The starting design is a nanobody directed against a bacterial radical SAM core domain-containing protein. Its structures, and the effect of every mutation, are computed predictions with no binding measurements behind them.

Target sequence: MAKKQLIIPAFLPFGGCAHQCVFCDQAGITGERALPPFESIAPLIEKYLSTWKGAGPRELAFYGGSFTGLPREVQEGYLEASNPYVESGRIDSVRISTRPDYIDPETLRFVKAYGVKTIELGVQSMSDEVLKASGRGHTAEDTRRAVALIKEAGIRLGVQLMPGLPRDTTETILDTVDKAVSLSPDFARLYPTLVLRNTPLFRMYERGEYVPWALDDMVRVCKEAMKRLASARVPVIRVGLQTTEELSLNFVAGPYHPSFRDLLLDTSRAR

Starting nanobody: EVQLVESGGGVVQPGGSLRLSCVASRIDFSKSFFAWYRQTPGNQRDWLATIGRRGITAYADSVKGRFTVSRDNAKNTVYLQMNSLRPEDTALYYCRDGITDYWGQGTLVTVSS

Predicted starting complex, target first:
Amino acid sequence: MAKKQLIIPAFLPFGGCAHQCVFCDQAGITGERALPPFESIAPLIEKYLSTWKGAGPRELAFYGGSFTGLPREVQEGYLEASNPYVESGRIDSVRISTRPDYIDPETLRFVKAYGVKTIELGVQSMSDEVLKASGRGHTAEDTRRAVALIKEAGIRLGVQLMPGLPRDTTETILDTVDKAVSLSPDFARLYPTLVLRNTPLFRMYERGEYVPWALDDMVRVCKEAMKRLASARVPVIRVGLQTTEELSLNFVAGPYHPSFRDLLLDTSRAR
Amino acid sequence: EVQLVESGGGVVQPGGSLRLSCVASRIDFSKSFFAWYRQTPGNQRDWLATIGRRGITAYADSVKGRFTVSRDNAKNTVYLQMNSLRPEDTALYYCRDGITDYWGQGTLVTVSS
């Protein structure tokens, strides 16, 4: 039986992304929202450790952006802030989220040296048409290349998929799932596409250029996606965005449900 | 092919000082970070201090205020200045290159009355 892991989330909202993804908050992309100071990392770690009573591994996660797209000195600043905790054994490893086109061997050696043992890769889709329509700035082949490099480095791989992006269909969503399975990820996250304020997708929605998926349709396709992931023994560690005050304030339209995973009950897996 | 050579160890009285050096070769020194560790017989290596490529330092509680880590990029050298030495500081001291995970062979420090 696997021990429960502690994940300490350090949120870097939209940091490191230079592309105009339709789902990206433009204020975060332009730098209008300040990234947390490096000095905030140690108190965050201490807060979580002070209440943690489990025996499983403890991992600091840099979420909310494309970590390896930040300037190298900024990446280093965050990793240096966490390094004493890795070196002293008070946390076991670091996790980062990033984009397929921000992966190369030198960068992997760098982050691995600071104790990064897991990378969550923003795949979103394996359809080049969907990726292009979404302004991702990368291709499915970029994803395949990044995965090969991550696996060669001995780093655990998580994949994030976003069903319902512009031009996405039931067929392209499920084809994406099948192709993601073929990459042999260690786990997946499944995030139905929502229309949020301050995004290019919101402007497309206002102009009638994007029609969000109905909840029932998204639930139906995600049930099948979960079935395929389960059959391939790829754990899905998150389905849908966490309900927060910020999400509630920014949500405009789309297949949001505060208990989205519960709507998929027959596809849930315990590990 | 990375080589790290520690030096500067020796015998010193309690309250004394030593400066350890770690000379690195076949490495892009300016882009790496370095750490010092020590090990007593029968025990695992204890982390002591880390210095980043931009000079930001961190220390274990056991040595804070007594030990200072520094680097000289022109000489490809990392230093550990050890002051107010105590008998419990007796150990084999190692330098580590964090990027390549290479370790030196160690230099012995003995603090005896």
């Amino acid at each position: 039986m696997a021990k429960k892991q502690l994940i300490i989330p350090a949120f870097l909202p939209f940091g490191g992304c230079a592309h105009q993804c339709v789902f990206c908050d433009q204020a975060g992309i332009t730098g209008e929202r300040a990234l947390p100071p490096f000095e905030s990392i140690a108190p965050l770690i201490e807060k979580y450790l002070s209440t943690w009573k489990g025996a499983g591994p403890r991992e600091l996660a840099f979420y909310g952006g494309s970590f390896t797209g930040l300037p190298r000195e900024v990446q280093e600043g965050y990793l240096e802030a966490s390094n004493p905790y890795v070196e002293s054994g008070r946390i076991d490893s670091v996790r980062i989220s990033t984009r397929p086109d921000y992966i190369d061997p030198e960068t992997l050696r760098f982050v691995k040296a600071y104790g990064v043992k897991t990378i969550e890769l923003g795949v979103q889709s394996m359809s080049d048409e969907v990726l292009k329509a979404s302004g991702r700035g990368h291709t499915a082949e970029d994803t395949r290349r990044a995965v090969a490099l991550i696996k060669e480095a001995g780093i655990r791989l998580g994949v994030q998929l976003m069903p319902g992006l512009p031009r996405d269909t039931t067929e392209t969503i499920l084809d994406t799932v099948d192709k993601a399975v073929s990459l042999s990820p260690d786990f997946a996250r499944l995030y139905p596409t929502l229309v949020l304020r301050n995004t290019p997708l919101f402007r497309m929605y206002e102009r009638g250029e994007y029609v969000p998926w109905a909840l029932d349709d998204m639930v139906r396709v995600c049930k099948e996606a979960m079935k395929r992931l389960a059959s391939a023994r790829v754990p899905v560690i998150r389905v849908g965005l966490q309900t927060t005050e910020e999400l509630s304030l920014n949500f405009v339209a789309g297949p949001y449900h505060p208990s989205f995973r519960d709507l998929l009950l027959d596809t849930s897996r315990a590990r | 092919e990375v080589q790290l050579v520690e030096s500067g160890g020796g015998v010193v009285q309690p309250g004394g000082s030593l400066r350890l050096s770690c000379v690195a070769s076949r490495i892009d020194f300016s882009k790496s970070f370095f750490a010092w560790y020590r090990q007593t017989p029968g025990n695992q290596r204890d982390w002591l201090a880390t210095i980043g490529r931009r000079g930001i330092t961190a220390y274990a509680d056991s040595v804070k205020g007594r030990f200072t880590v520094s680097r000289d990029n022109a000489k490809n050298t990392v230093y550990l200045q050890m002051n107010s030495l105590r008998p419990e500081d007796t150990a084999l001291y190692y330098c580590r290159d964090g990027i390549t995970d290479y370790w030196g062979q160690g230099t012995l420090v003995t603090v005896s009355s």

Residues are numbered sequentially along each chain, not by an antibody scheme. The nanobody lies against a helical surface of the target. Phe33 of CDR1 rests on the target's Ala113 and Tyr114, and Ile99 of CDR3 on Phe110. The target's Glu87 forms a hydrogen bond with framework Tyr37 and a salt bridge with Arg96 of CDR3, while framework Trp47 covers it and Pro84. From CDR2, Arg53 pairs with Glu76, Arg54 lies against Glu73, and Ala58 meets Pro84. Each trial is compared with the parent, the best design up to that point.

The first trial, F33N+T50N, is predicted to bind more weakly. In the parent, Phe33 covers the target's Ala113 and Tyr114, and Thr50 of CDR2 only grazes Asn83 and Glu87. The mutant cannot be placed with confidence. Exchanging an aromatic ring for a small amide plausibly costs hydrophobic contact, though either mutation could be responsible.

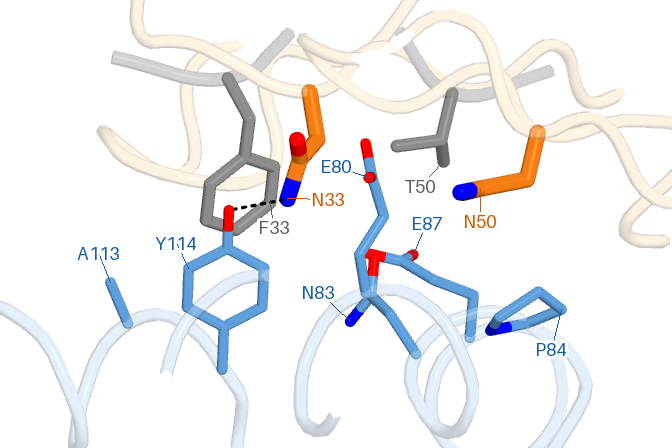
F33N+T50N near the target's Asn83, Glu87, Ala113 and Tyr114, with old side chains in gray, new ones in orange and target residues in blue. Dashes in these pictures mark polar contacts in a single prediction; a bond that most other predictions lack is treated as absent in the text.

F33M+T50R is a poorer predicted binder than the parent. Methionine keeps position 33 hydrophobic but lacks the flat ring, and arginine brings length and charge to position 50. Although the target's Glu87 is nearby as a possible partner, no reliable binding mode emerges, and the two effects cannot be separated.

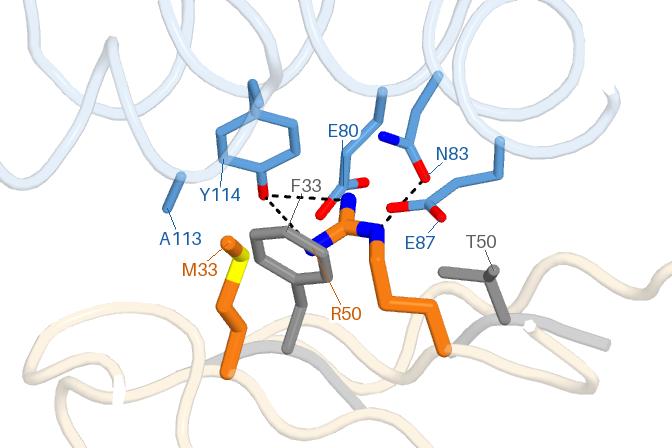
F33M+T50R with the target's Asn83, Glu87, Ala113 and Tyr114.

On its own, R54G is predicted to be damaging. Glycine removes the side chain that lies against the target's Glu73, and the arrangement of the complex becomes uncertain. Lost contact or a more flexible CDR2 could account for this.

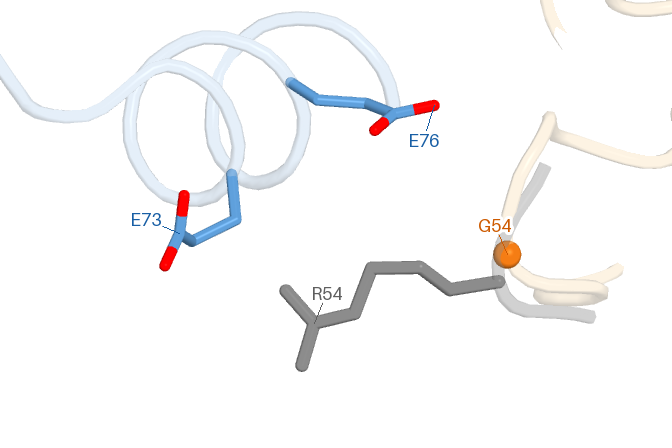
R54G beside the target's Glu73 and Glu76.

R54L+I99M is predicted to bind much more tightly and becomes the parent. Where Arg54 met the target's Glu73, Leu54 lies against Glu76 and Glu80, and the backbones of both Leu54 and Arg53 now form hydrogen bonds to Glu80. Met99 keeps the contact isoleucine made with Phe110 and extends it to Ala113. Leucine may seat CDR2 better against the carbon stems of the glutamates, and flexible methionine may follow the hydrophobic surface more closely, but neither mutation is tested alone.

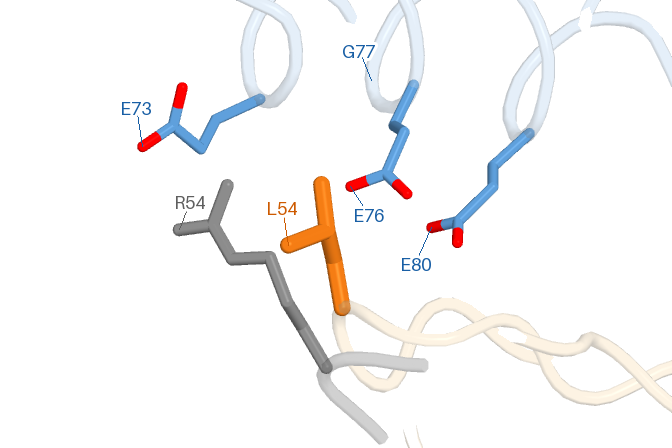
R54L among the target's Glu73, Glu76, Gly77 and Glu80.

With F33W+G52L, the design becomes a much poorer predicted binder. Phe33 in this parent touches the target's Asn83 as well as Ala113 and Tyr114, while Gly52 of CDR2 skims Glu80. Both replacements add bulk, and the mutant has no dependable placement. Crowding is possible, but cannot be assigned to either position.

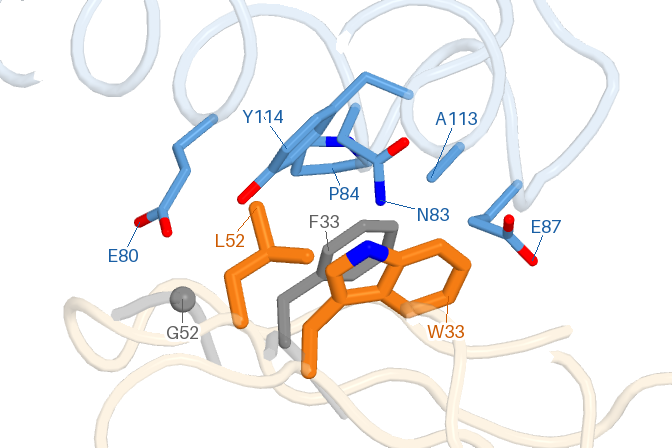
F33W+G52L with the target's Glu80, Asn83, Ala113 and Tyr114.

The CDR3 mutation G98A is predicted to be highly damaging. Gly98 makes only marginal contact with the target's Ala113, yet adding a methyl group leaves the complex without a well-defined orientation. The contacts do not explain so large an effect.

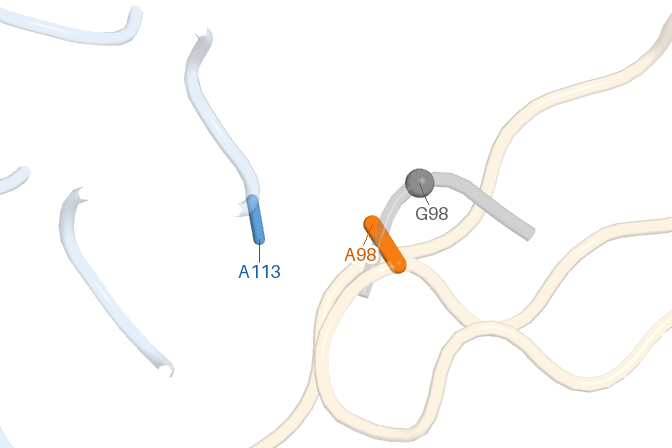
G98A next to the target's Ala113.

M99R is predicted to bind far more weakly. Met99 lies on the target's Phe110 and Ala113, whereas the arginine variant cannot be positioned reliably. A charged group is probably ill suited to this nonpolar patch, and the target's nearby Arg109 may repel it.

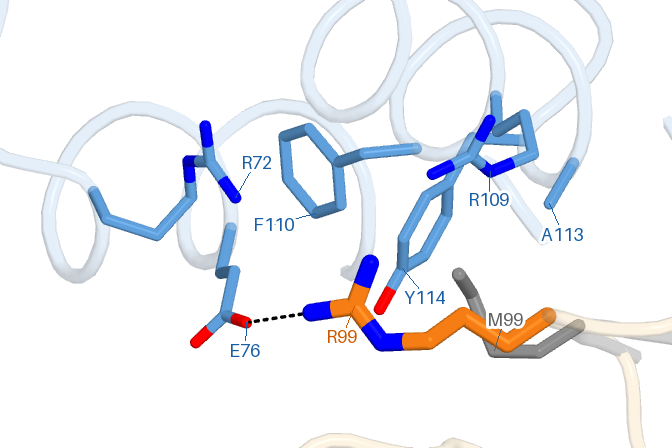
M99R near the target's Arg109, Phe110, Ala113 and Tyr114.

A much poorer predicted binder results from R53Q+G55S. Gln53 still rests on the target's Glu76 and keeps the backbone hydrogen bond to Glu80, but as a neutral residue it cannot form the salt bridge to Glu76. Elsewhere in CDR2, Gly55 brushes Glu80, while Ser55 has no consistent partner. The lost charge pair is a likely cause, although replacing glycine could also disturb the loop.

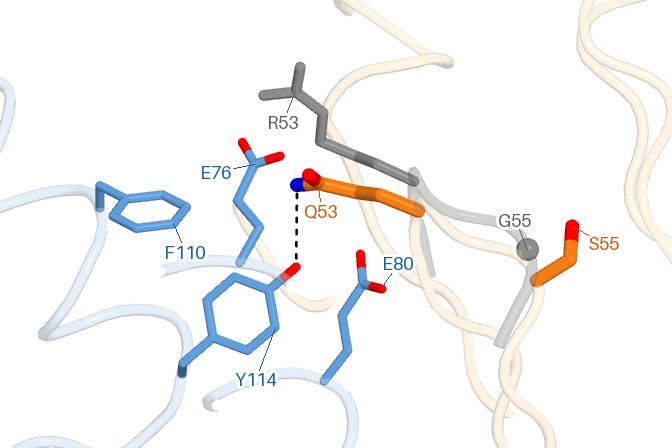
R53Q+G55S with the target's Glu76 and Glu80.

F33I+R96K is predicted to be severely damaging. Isoleucine remains hydrophobic and lysine remains positive, but they differ in shape from the ring on the target's Asn83, Ala113 and Tyr114 and the guanidinium group paired with Glu87. No trustworthy complex is obtained, which suggests that at least one site needs more than the same broad chemistry.

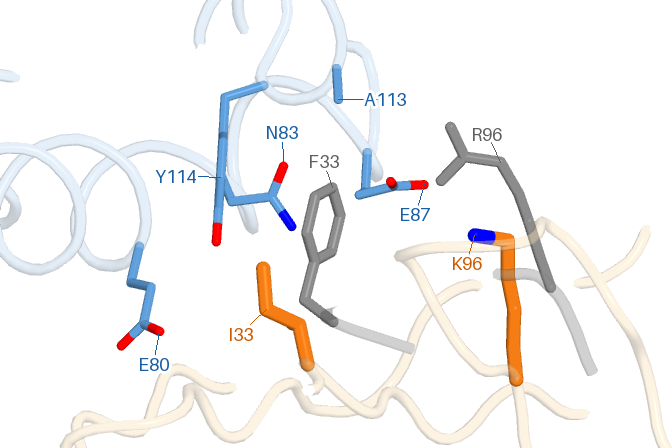
F33I+R96K with the target's Asn83, Glu87, Ala113 and Tyr114.

The CDR2 pair G52S+I56L is predicted to bind more weakly. Ser52 makes fuller contact with the target's Glu80 than glycine does, and Leu56 grazes that residue just as isoleucine did. However, the backbone of Arg53 loses its hydrogen bond to Glu80, and the small serine may offer too little in return.

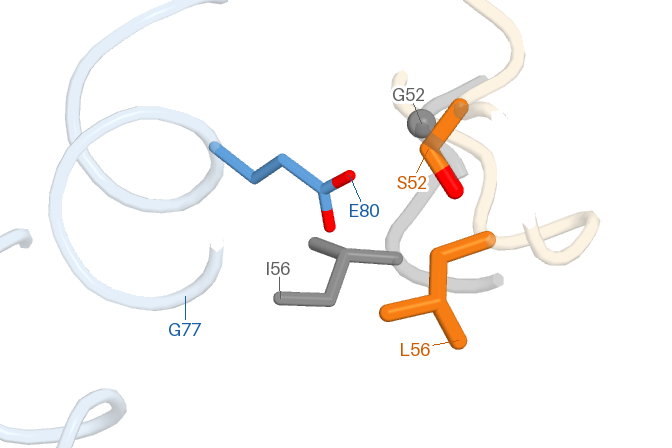
G52S+I56L beside the target's Gly77 and Glu80.

I56L+M99V is a far poorer predicted binder. Ile56 is peripheral, scarcely reaching the target's Glu80, whereas Met99 covers Phe110 and Ala113. The mutant's position is uncertain. Short, branched valine may fail to span that patch, but Leu56 occurs here and in the preceding trial, so its contribution cannot be excluded.

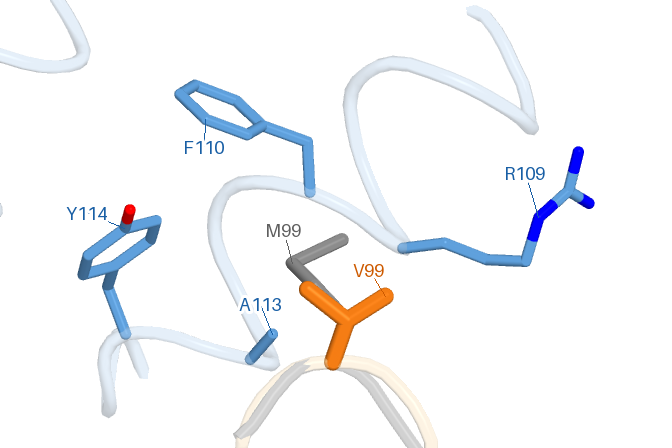
M99V with the target's Phe110, Ala113 and Tyr114.

G52F is predicted to be advantageous and is carried into the parent. Glycine only skimmed the target's Glu80, but the new ring lies against Glu80, Asn83 and Tyr114. The binder's Arg53 gives up its close packing on Glu76 and its backbone hydrogen bond to Glu80, while keeping its salt bridge. The broad aromatic contact apparently outweighs these losses. Position 52 therefore has room for a large side chain, and size there is unlikely to explain the F33W+G52L result by itself.

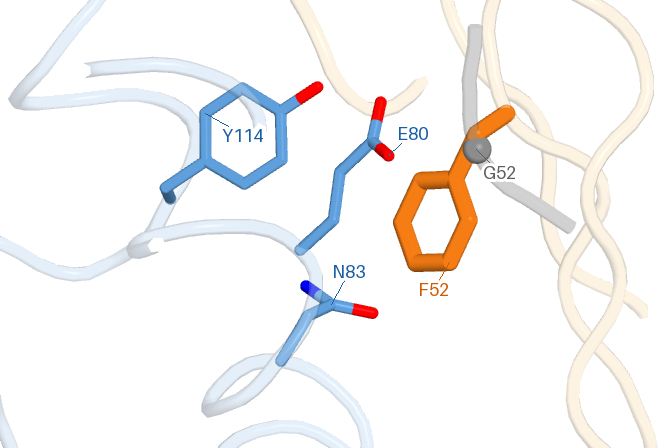
G52F with the target's Glu80, Asn83 and Tyr114.

For F33V, predicted binding is much weaker. The nanobody adopts a different placement, in which Val33 meets the target's Ser248 instead of Ala113 and Tyr114. Because this mutation is made alone, it gives the clearest indication that the Phe33 ring helps hold the binder at its site.

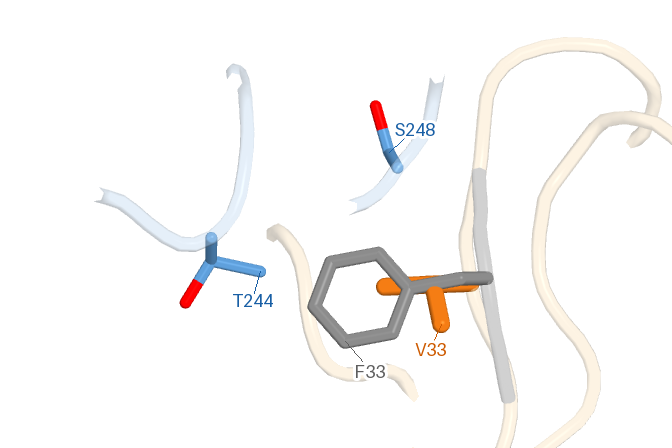
F33V with the target's Thr244 and Ser248, the old binder being superimposed on the new placement.

G98K is predicted to bind more tightly and becomes the parent. In place of glycine's glancing contact with the target's Ala113, Lys98 forms a salt bridge with Glu87. The binder's Arg96 loses its own bridge to that glutamate, and Met99 loses contact with Ala113. Glu87 thus changes partners, perhaps because lysine reaches it with better geometry. Alanine could offer no such pairing to offset any cost of replacing the glycine.

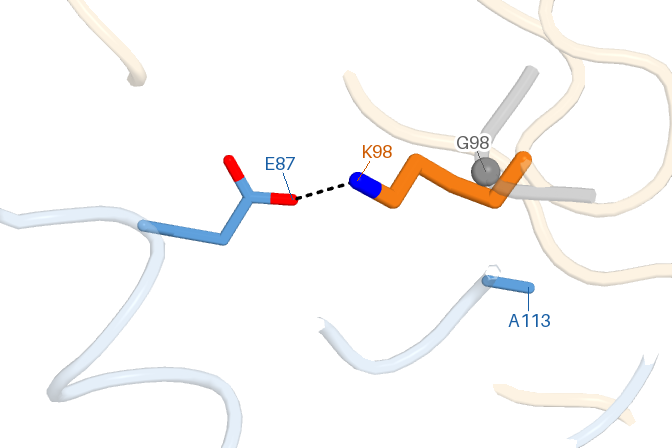
G98K with the target's Glu87 and Ala113.

R53L gives a poorer predicted binder. The salt bridge between Arg53 and the target's Glu76 disappears, and leucine hardly reaches the glutamate. Together with the earlier glutamine variant, this suggests that position 53 is valuable for its positive charge.

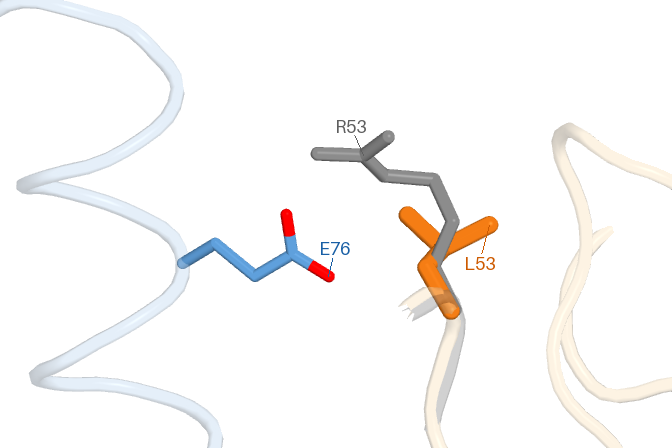
R53L beside the target's Glu76.

K98S is predicted to be damaging. Serine cannot replace the salt bridge from Lys98 to the target's Glu87 and only brushes Ala113. The binder's Arg96 resumes its pairing with Glu87 without making up the loss, which supports the inference that position 98 is the better source of this charge.

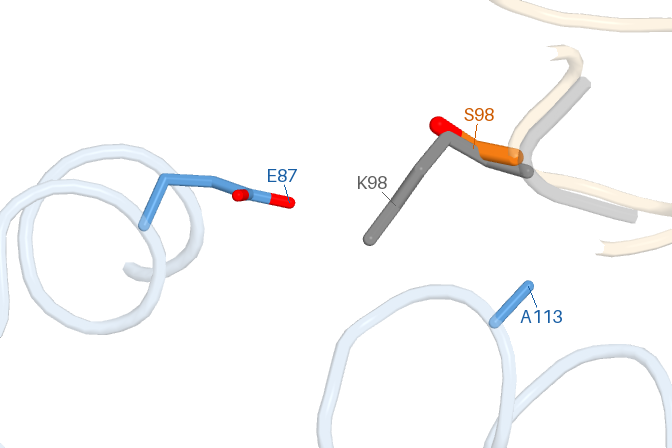
K98S with the target's Glu87 and Ala113.

The best design overall carries G52F+R54L+G98K+I99M. It is predicted to bind much more tightly than the starting nanobody, and its interface is modelled with confidence.

Final nanobody: EVQLVESGGGVVQPGGSLRLSCVASRIDFSKSFFAWYRQTPGNQRDWLATIFRLGITAYADSVKGRFTVSRDNAKNTVYLQMNSLRPEDTALYYCRDKMTDYWGQGTLVTVSS

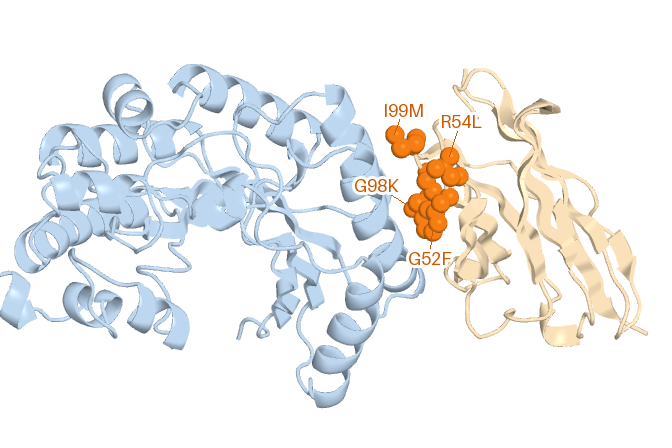
The final complex, with the target in pale blue, the binder in pale orange and side chains that differ from the start as orange spheres.

Against this target, the predictions favor a hydrophobic core of contacts flanked by positive charges. The binder's Phe33 and Phe52 both meet the target's Tyr114, with Phe33 also covering Ala113 and Phe52 reaching Glu80 and Asn83. Position 99 suits a long nonpolar side chain, here methionine, against Phe110. Arg53 pairs with the target's Glu76, and Lys98 with Glu87. Tyr37, Trp47 and Ala58, none of which is varied, complete the interface around the target's Pro84, Glu87 and Ser88. Leu54 is retained, although its benefit is never separated from that of Met99 and it is not among the main contacts of the final complex.

The predictions disfavor replacing Phe33, putting arginine at position 99, removing the charge at position 53, and using alanine or serine at position 98 or glycine at position 54. Added positive charge appears useful where it reaches a particular glutamate, while the surface formed by the target's Phe110, Ala113 and Tyr114 is better served by closely fitting nonpolar side chains.